Substitutions in an antibody Fv directed at a ParE-like toxin

The target was a bacterial ParE-like toxin domain-containing protein.

Target sequence: MISHTTDRFRKALKELPDHIQHQAKVAFELWKKNPYHPSLRFKQIHSSKPIYSVRIGRGYRAIGVQEDEVMIWFWIGSHADYDKLITQI

Starting Fv, numbered sequentially along each chain: VH: QVQLVQSGAEVKKPGASVKLSCKASGFTSNRLIISWVRQAPGQGLEWMGEIIFKDGKTNYAQKFQGRVTITADTSTSTAYMELSSLRSEDTAVYYCARVLRFPIPFPNVEYLTYISSWGQGTLVTVSS VL: DIQMTQSPSSLSASVGDKVTITCHASQGINENLAWYQQKPGKAPKPLIYANTNLGSGVPSRFSGGGSGADYTLTISSLQPEDFATYYCQQVFRFPFTFGQGTKVEIK

All structures and effects on binding described here were computational predictions, not measurements.

The first step combined heavy Phe102Ala, Ile104Asn and Tyr114Asn with light Tyr49Val. Heavy Phe102 had rested against target Val65, Gln66, Glu67, Val70 and Ile72, heavy Ile104 against target Phe74, and light Tyr49 against target His4, while heavy Tyr114 grazed target Val70. After these substitutions, predicted affinity was far lower, and the starting design remained the current lead. No reliable binding mode emerged, plausibly because so much nonpolar surface was removed at once.

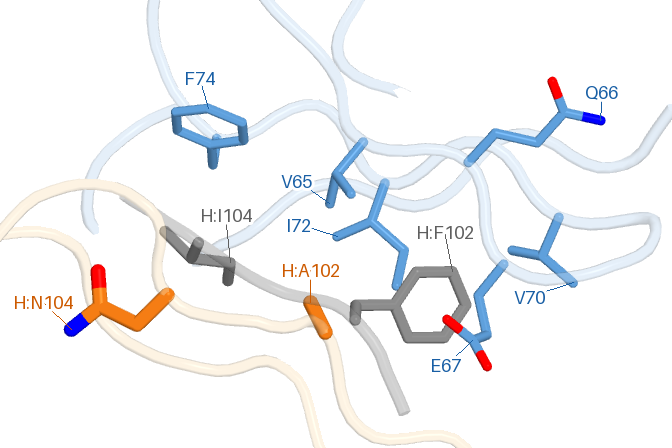
Heavy Phe102Ala and Ile104Asn near target Val65, Val70, Ile72 and Phe74, with old side chains gray, new ones orange and target residues blue. Each close-up shows one of several predicted models, with close polar atoms joined by dashes; some don't hold up in repeat predictions, and the text doesn't count them.

The second step introduced heavy Arg31Asp and Pro105Glu. The arginine had lain against target Pro50 and formed a salt bridge with target Glu67, and the proline had covered target Ile51 and Phe74. The pair greatly reduced predicted affinity. The complex could not be modelled with confidence, but carboxylates probably suited neither the acidic neighbor nor the hydrophobic patch.

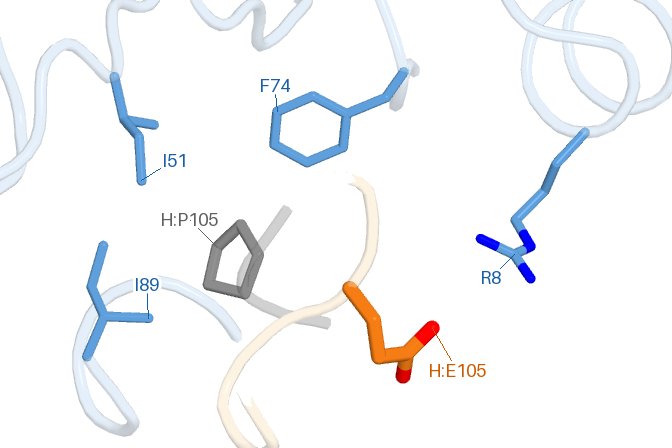
Heavy Pro105Glu, overlaid on the earlier pose, with target Arg8, Ile51, Phe74 and Ile89.

The third step joined heavy Arg98Pro and Pro105Tyr to light Gly55His and Ser56Arg. Heavy Arg98 had formed salt bridges with target Asp68 and Glu69, and heavy Pro105 had met target Ile51 and Phe74. Light Gly55 had skimmed target His4, and light Ser56 had contacted target Ile2. The Fv was predicted to bind far worse. Its placement was uncertain, although lost charge pairing and altered loop geometry were plausible causes.

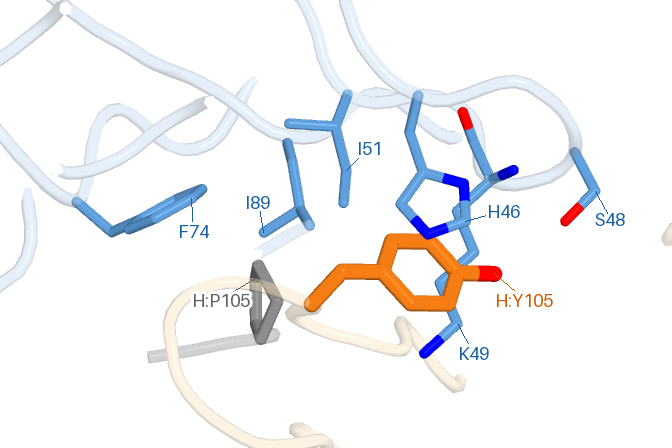
Heavy Pro105Tyr, overlaid on the earlier pose, with target Lys49, Ile51, Phe74 and Ile89.

The fourth step, heavy Ile104Phe, enlarged a CDR-H3 residue lying on target Phe74. Afterwards, computed affinity was about the same, and the substitution was not kept. The phenylalanine retained that contact, reached target Val65 and made a backbone hydrogen bond to target Lys49. Losses elsewhere, including a hydrogen bond from heavy Thr28 to target Asp68, may have offset these gains.

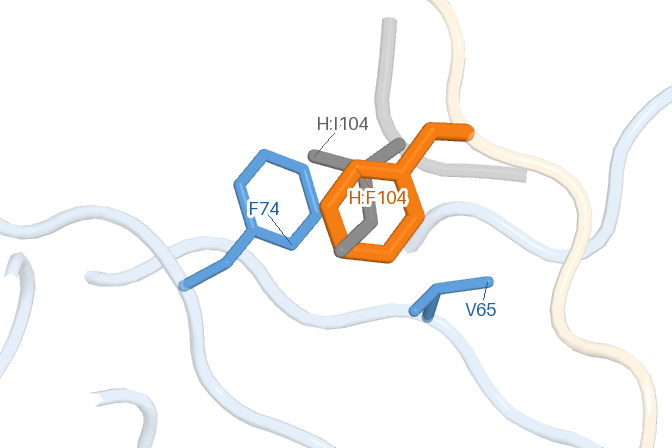
Heavy Ile104Phe with target Val65 and Phe74.

The fifth step, heavy Glu110Tyr, replaced a CDR-H3 residue in marginal contact with target Arg8. The substitution enhanced predicted affinity, and this variant became the current lead. The tyrosine found no stable partner, although heavy Phe106 now leaned on target Arg8. Removing a negative charge may have helped the loop settle, but the contacts did not clearly explain the gain.

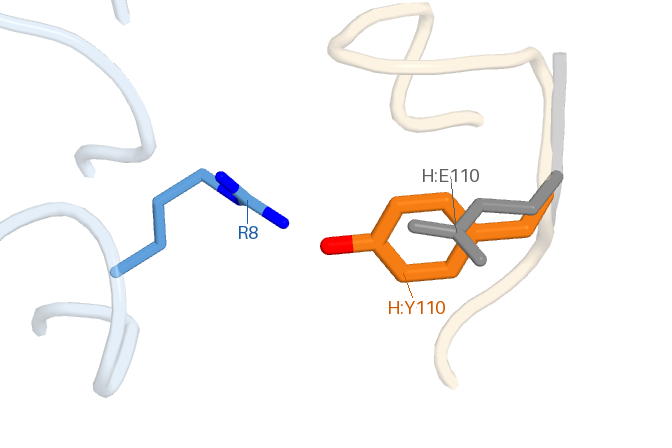
Heavy Glu110Tyr with target Arg8.

The sixth step paired heavy Phe106Tyr with light Leu54Lys. The phenylalanine had sat among target Arg8, Phe74, Trp75 and Leu85, whereas the leucine only brushed target His4. The Fv ended up binding better in the prediction, and both substitutions were carried forward. Each new residue kept its predecessor's contacts. An aromatic ring with a hydroxyl may suit a hydrophobic site bordered by arginine, but neither substitution was tested alone.

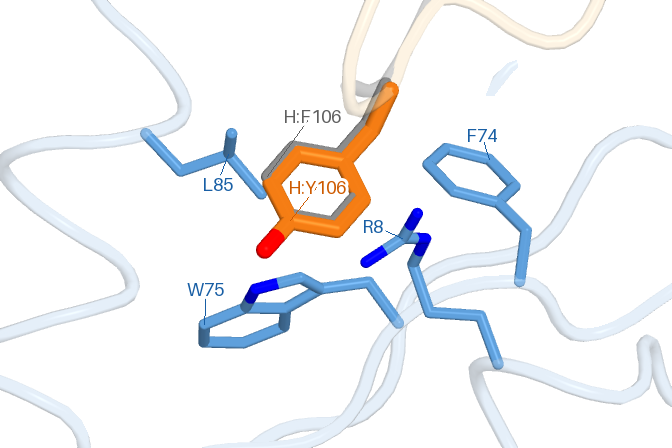
Heavy Phe106Tyr with target Arg8, Phe74, Trp75 and Leu85.

The seventh step made heavy Phe102Arg and light Ser56Gln. In the current lead, the phenylalanine lay across target Val65, Glu67, Val70 and Ile72, and the serine just reached target Ile2 and His4. After the exchange, expected affinity was much lower. No dependable pose was found. Despite the nearby glutamate, arginine was probably a poor replacement for a ring on this largely nonpolar patch.

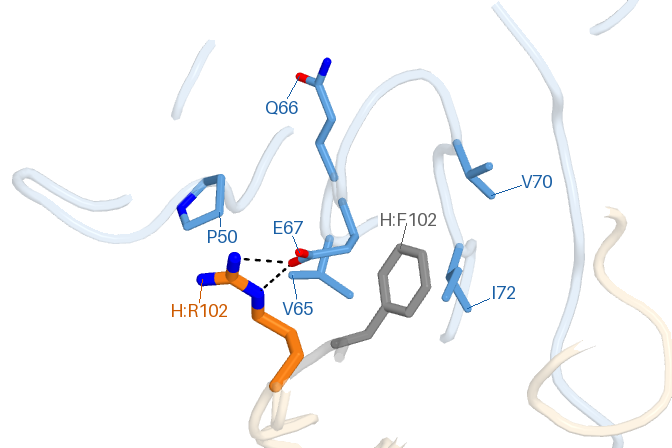
Heavy Phe102Arg with target Val65, Glu67, Val70 and Ile72.

The eighth step introduced heavy Arg101Tyr and Leu112Ser. The arginine had grazed target Glu67, and the leucine had rested on target Ile72. Together the substitutions sharply reduced modelled affinity. The Fv adopted a different pose, with the tyrosine against target Lys49 and the serine lacking a steady partner. Losing either the hydrophobic contact or a positive charge near acidic residues could have caused the shift.

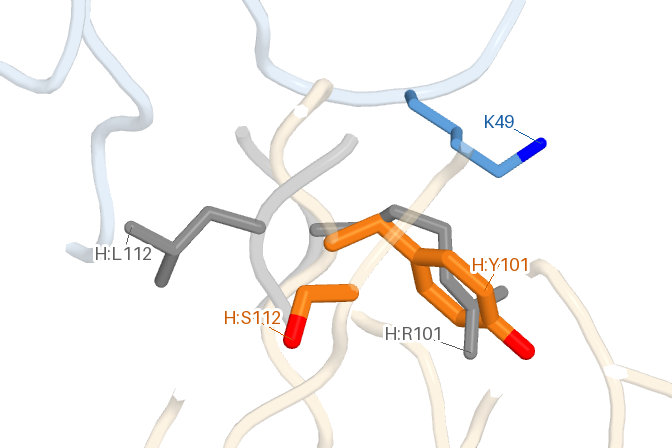
Heavy Arg101Tyr and Leu112Ser with target Lys49, the earlier binder overlaid on the new pose.

The ninth step combined heavy Phe102Trp, on the patch around target Val65 and Ile72, with heavy Tyr106Val, among target Arg8, Phe74, Trp75 and Leu85. The resulting Fv was predicted to bind far worse. Tryptophan preserved the phenylalanine's contacts and added target Gln66, whereas valine no longer reached target Arg8 or Trp75. This suggested that valine was too small, though a cost from the bulkier tryptophan could not be excluded.

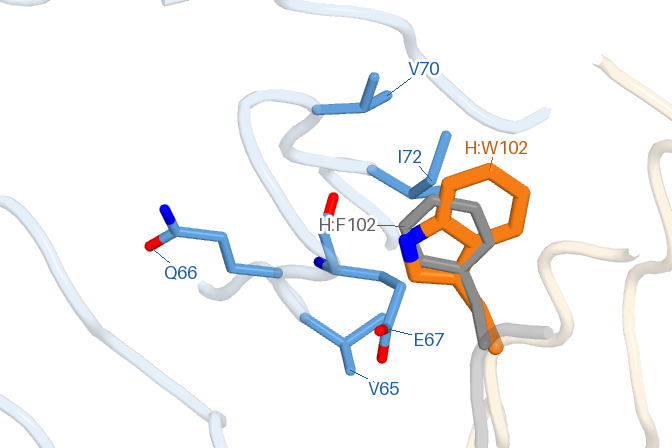
Heavy Phe102Trp with target Val65, Gln66, Glu67, Val70 and Ile72.

The tenth step, heavy Pro107Glu, altered a residue lying against target Arg8. After this substitution, predicted affinity was lower. The glutamate formed a salt bridge with that arginine, but neighboring heavy Tyr106 left target Trp75 and Leu85 and hydrogen-bonded to target Thr6 and the Phe74 backbone. Proline probably maintained a loop shape whose packing was worth more than the new polar contacts.

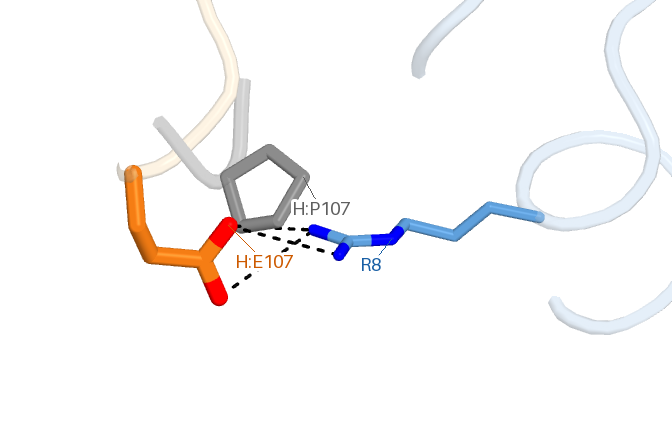
Heavy Pro107Glu with target Arg8.

The eleventh step comprised heavy Phe102Leu, Tyr110Arg and Tyr114Asn with light Thr52Phe. The phenylalanine had covered target Val65, Glu67, Val70 and Ile72. The others made only glancing contacts: heavy Tyr110 with target Thr6, heavy Tyr114 with target His4, and light Thr52 with target Asp7 and Arg10. The set greatly reduced computed affinity. Leucine lost target Val65 and Val70, and no other new residue engaged firmly. Poorer coverage of this patch was a likely contributor.

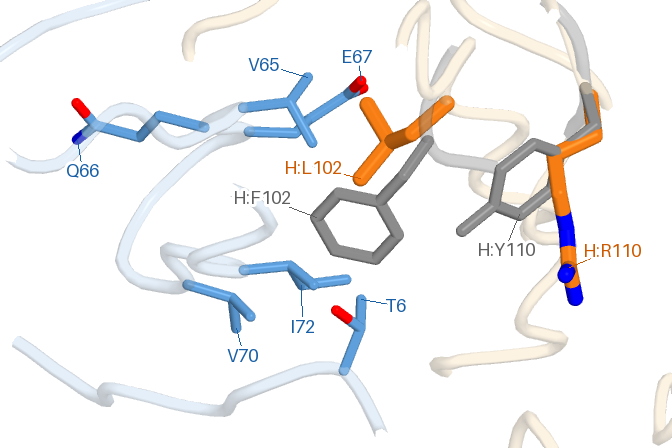
Heavy Phe102Leu and Tyr110Arg with target Thr6, Val65, Glu67, Val70 and Ile72.

The twelfth step comprised heavy Thr113Asn with light Glu31Asp, Asn53Phe and Val91Leu. Of the old residues, only light Asn53 in CDR-L2 had a steady contact, a hydrogen bond to target Arg10. This variant was predicted to bind better and became the current lead. Light Phe53 lay against target His4, Thr5 and Ile72, light Asp31 approached the similarly charged target Asp7, and the other two remained unengaged. The aromatic packing may have outweighed the repulsion, although no variant isolated its effect.

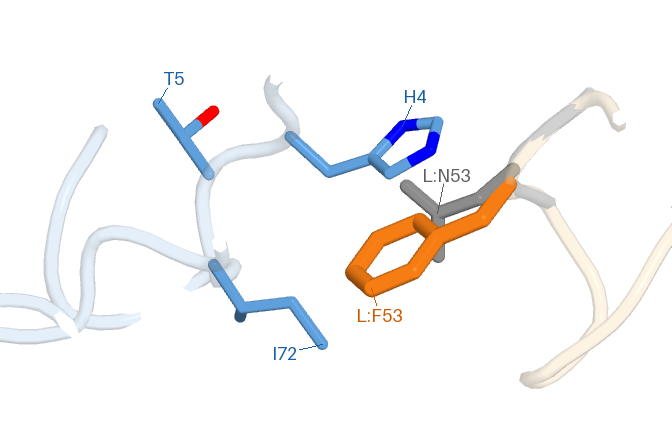
Light Asn53Phe with target His4, Thr5 and Ile72, the earlier binder overlaid on the new pose.

The thirteenth step, light Gly55Ala, changed a CDR-L2 residue that by then had no persistent target contact. Predicted affinity afterwards was about the same, and glycine was retained. Alanine likewise found no partner, and although light Tyr49 lost its packing against target His4, the extra methyl group appeared to matter little.

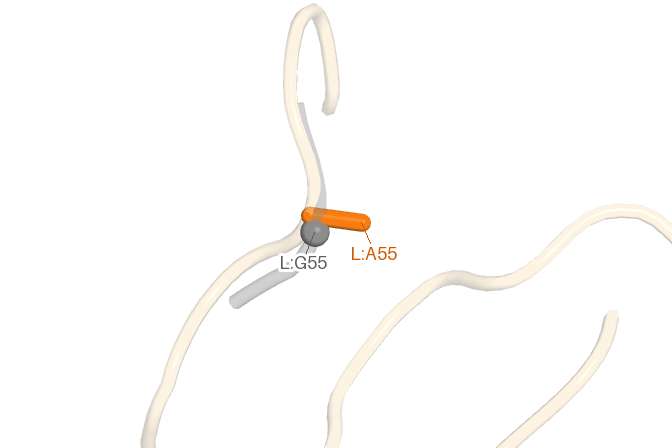
Light Gly55Ala, with no target residue near enough to be drawn.

The fourteenth step, heavy Leu100Glu, replaced a CDR-H3 side chain resting against target Glu67. The substitution strongly reduced predicted affinity. The new carboxylate sat close to target Glu67 and Asp68, making electrostatic repulsion the likely cause.

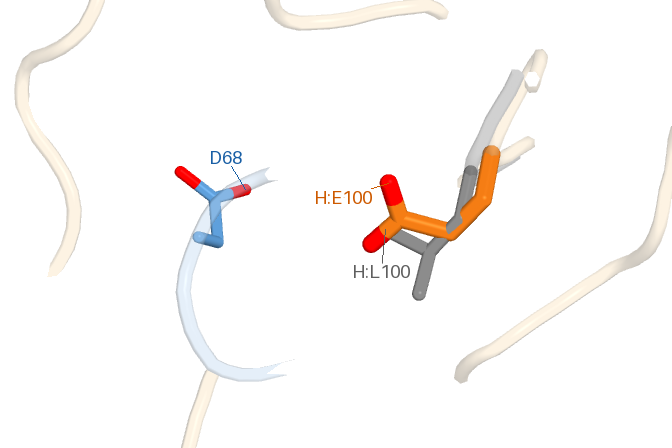
Heavy Leu100Glu with target Asp68, the earlier binder overlaid on the new pose.

The fifteenth step paired heavy Tyr106Lys and Tyr114Leu. Heavy Tyr106 had nestled among target Arg8, Phe74, Trp75 and Leu85, while heavy Tyr114 skimmed target Val70. The Fv ended up with far worse modelled binding. Neither new residue held a stable contact, and heavy Pro107 parted from target Arg8. Lysine probably fitted poorly because it lacked a ring and brought a positive charge toward that arginine.

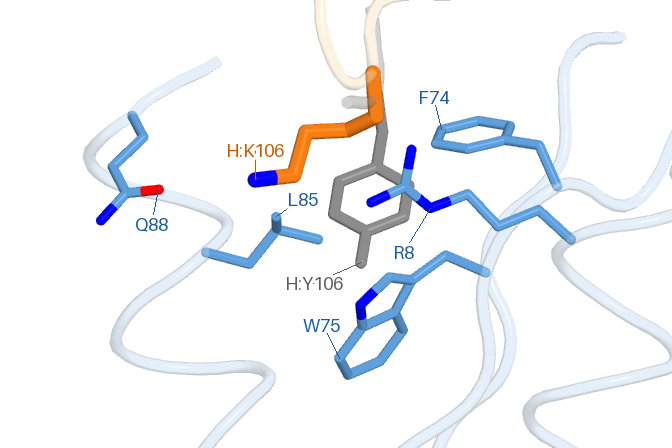
Heavy Tyr106Lys with target Arg8, Phe74, Trp75, Leu85 and Gln88.

The best design came from the twelfth step and was predicted to bind far better than the starting Fv. It carried heavy Phe106Tyr, Glu110Tyr and Thr113Asn, and light Glu31Asp, Asn53Phe, Leu54Lys and Val91Leu.

Its sequence was: VH: QVQLVQSGAEVKKPGASVKLSCKASGFTSNRLIISWVRQAPGQGLEWMGEIIFKDGKTNYAQKFQGRVTITADTSTSTAYMELSSLRSEDTAVYYCARVLRFPIPYPNVYYLNYISSWGQGTLVTVSS VL: DIQMTQSPSSLSASVGDKVTITCHASQGINDNLAWYQQKPGKAPKPLIYANTFKGSGVPSRFSGGGSGADYTLTISSLQPEDFATYYCQQLFRFPFTFGQGTKVEIK

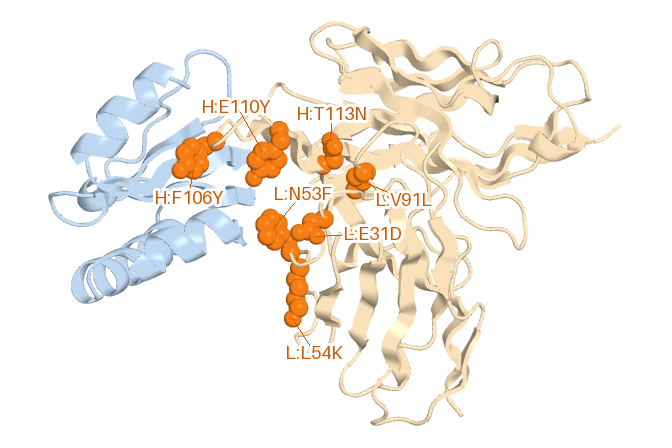
The whole final complex, with the target pale blue, the binder pale orange and side chains differing from the start as orange spheres.

Overall, the predictions favored a largely hydrophobic CDR-H3 spread over the target's strands. Heavy Phe102 covered target Val65, Val70 and Ile72, and an aromatic residue at heavy 106, tyrosine in the best design, met target Arg8, Phe74, Trp75 and Leu85. Heavy Pro105, Pro107 and Leu112 supported this packing, heavy 104 accepted isoleucine or phenylalanine, and tyrosine was preferred to glutamate at heavy 110. Heavy Arg31 and Arg98 complemented target Glu67 and Asp68, while light Tyr49 and Phe53 extended the aromatic surface to target His4.

The predictions disfavored glutamate at heavy 100, beside the target's acidic stretch, and at heavy 107, even though it made a salt bridge. They also argued against smaller or charged residues at heavy 102 and 106, and against removing heavy Arg31 or Arg98, although that evidence came from combined substitutions.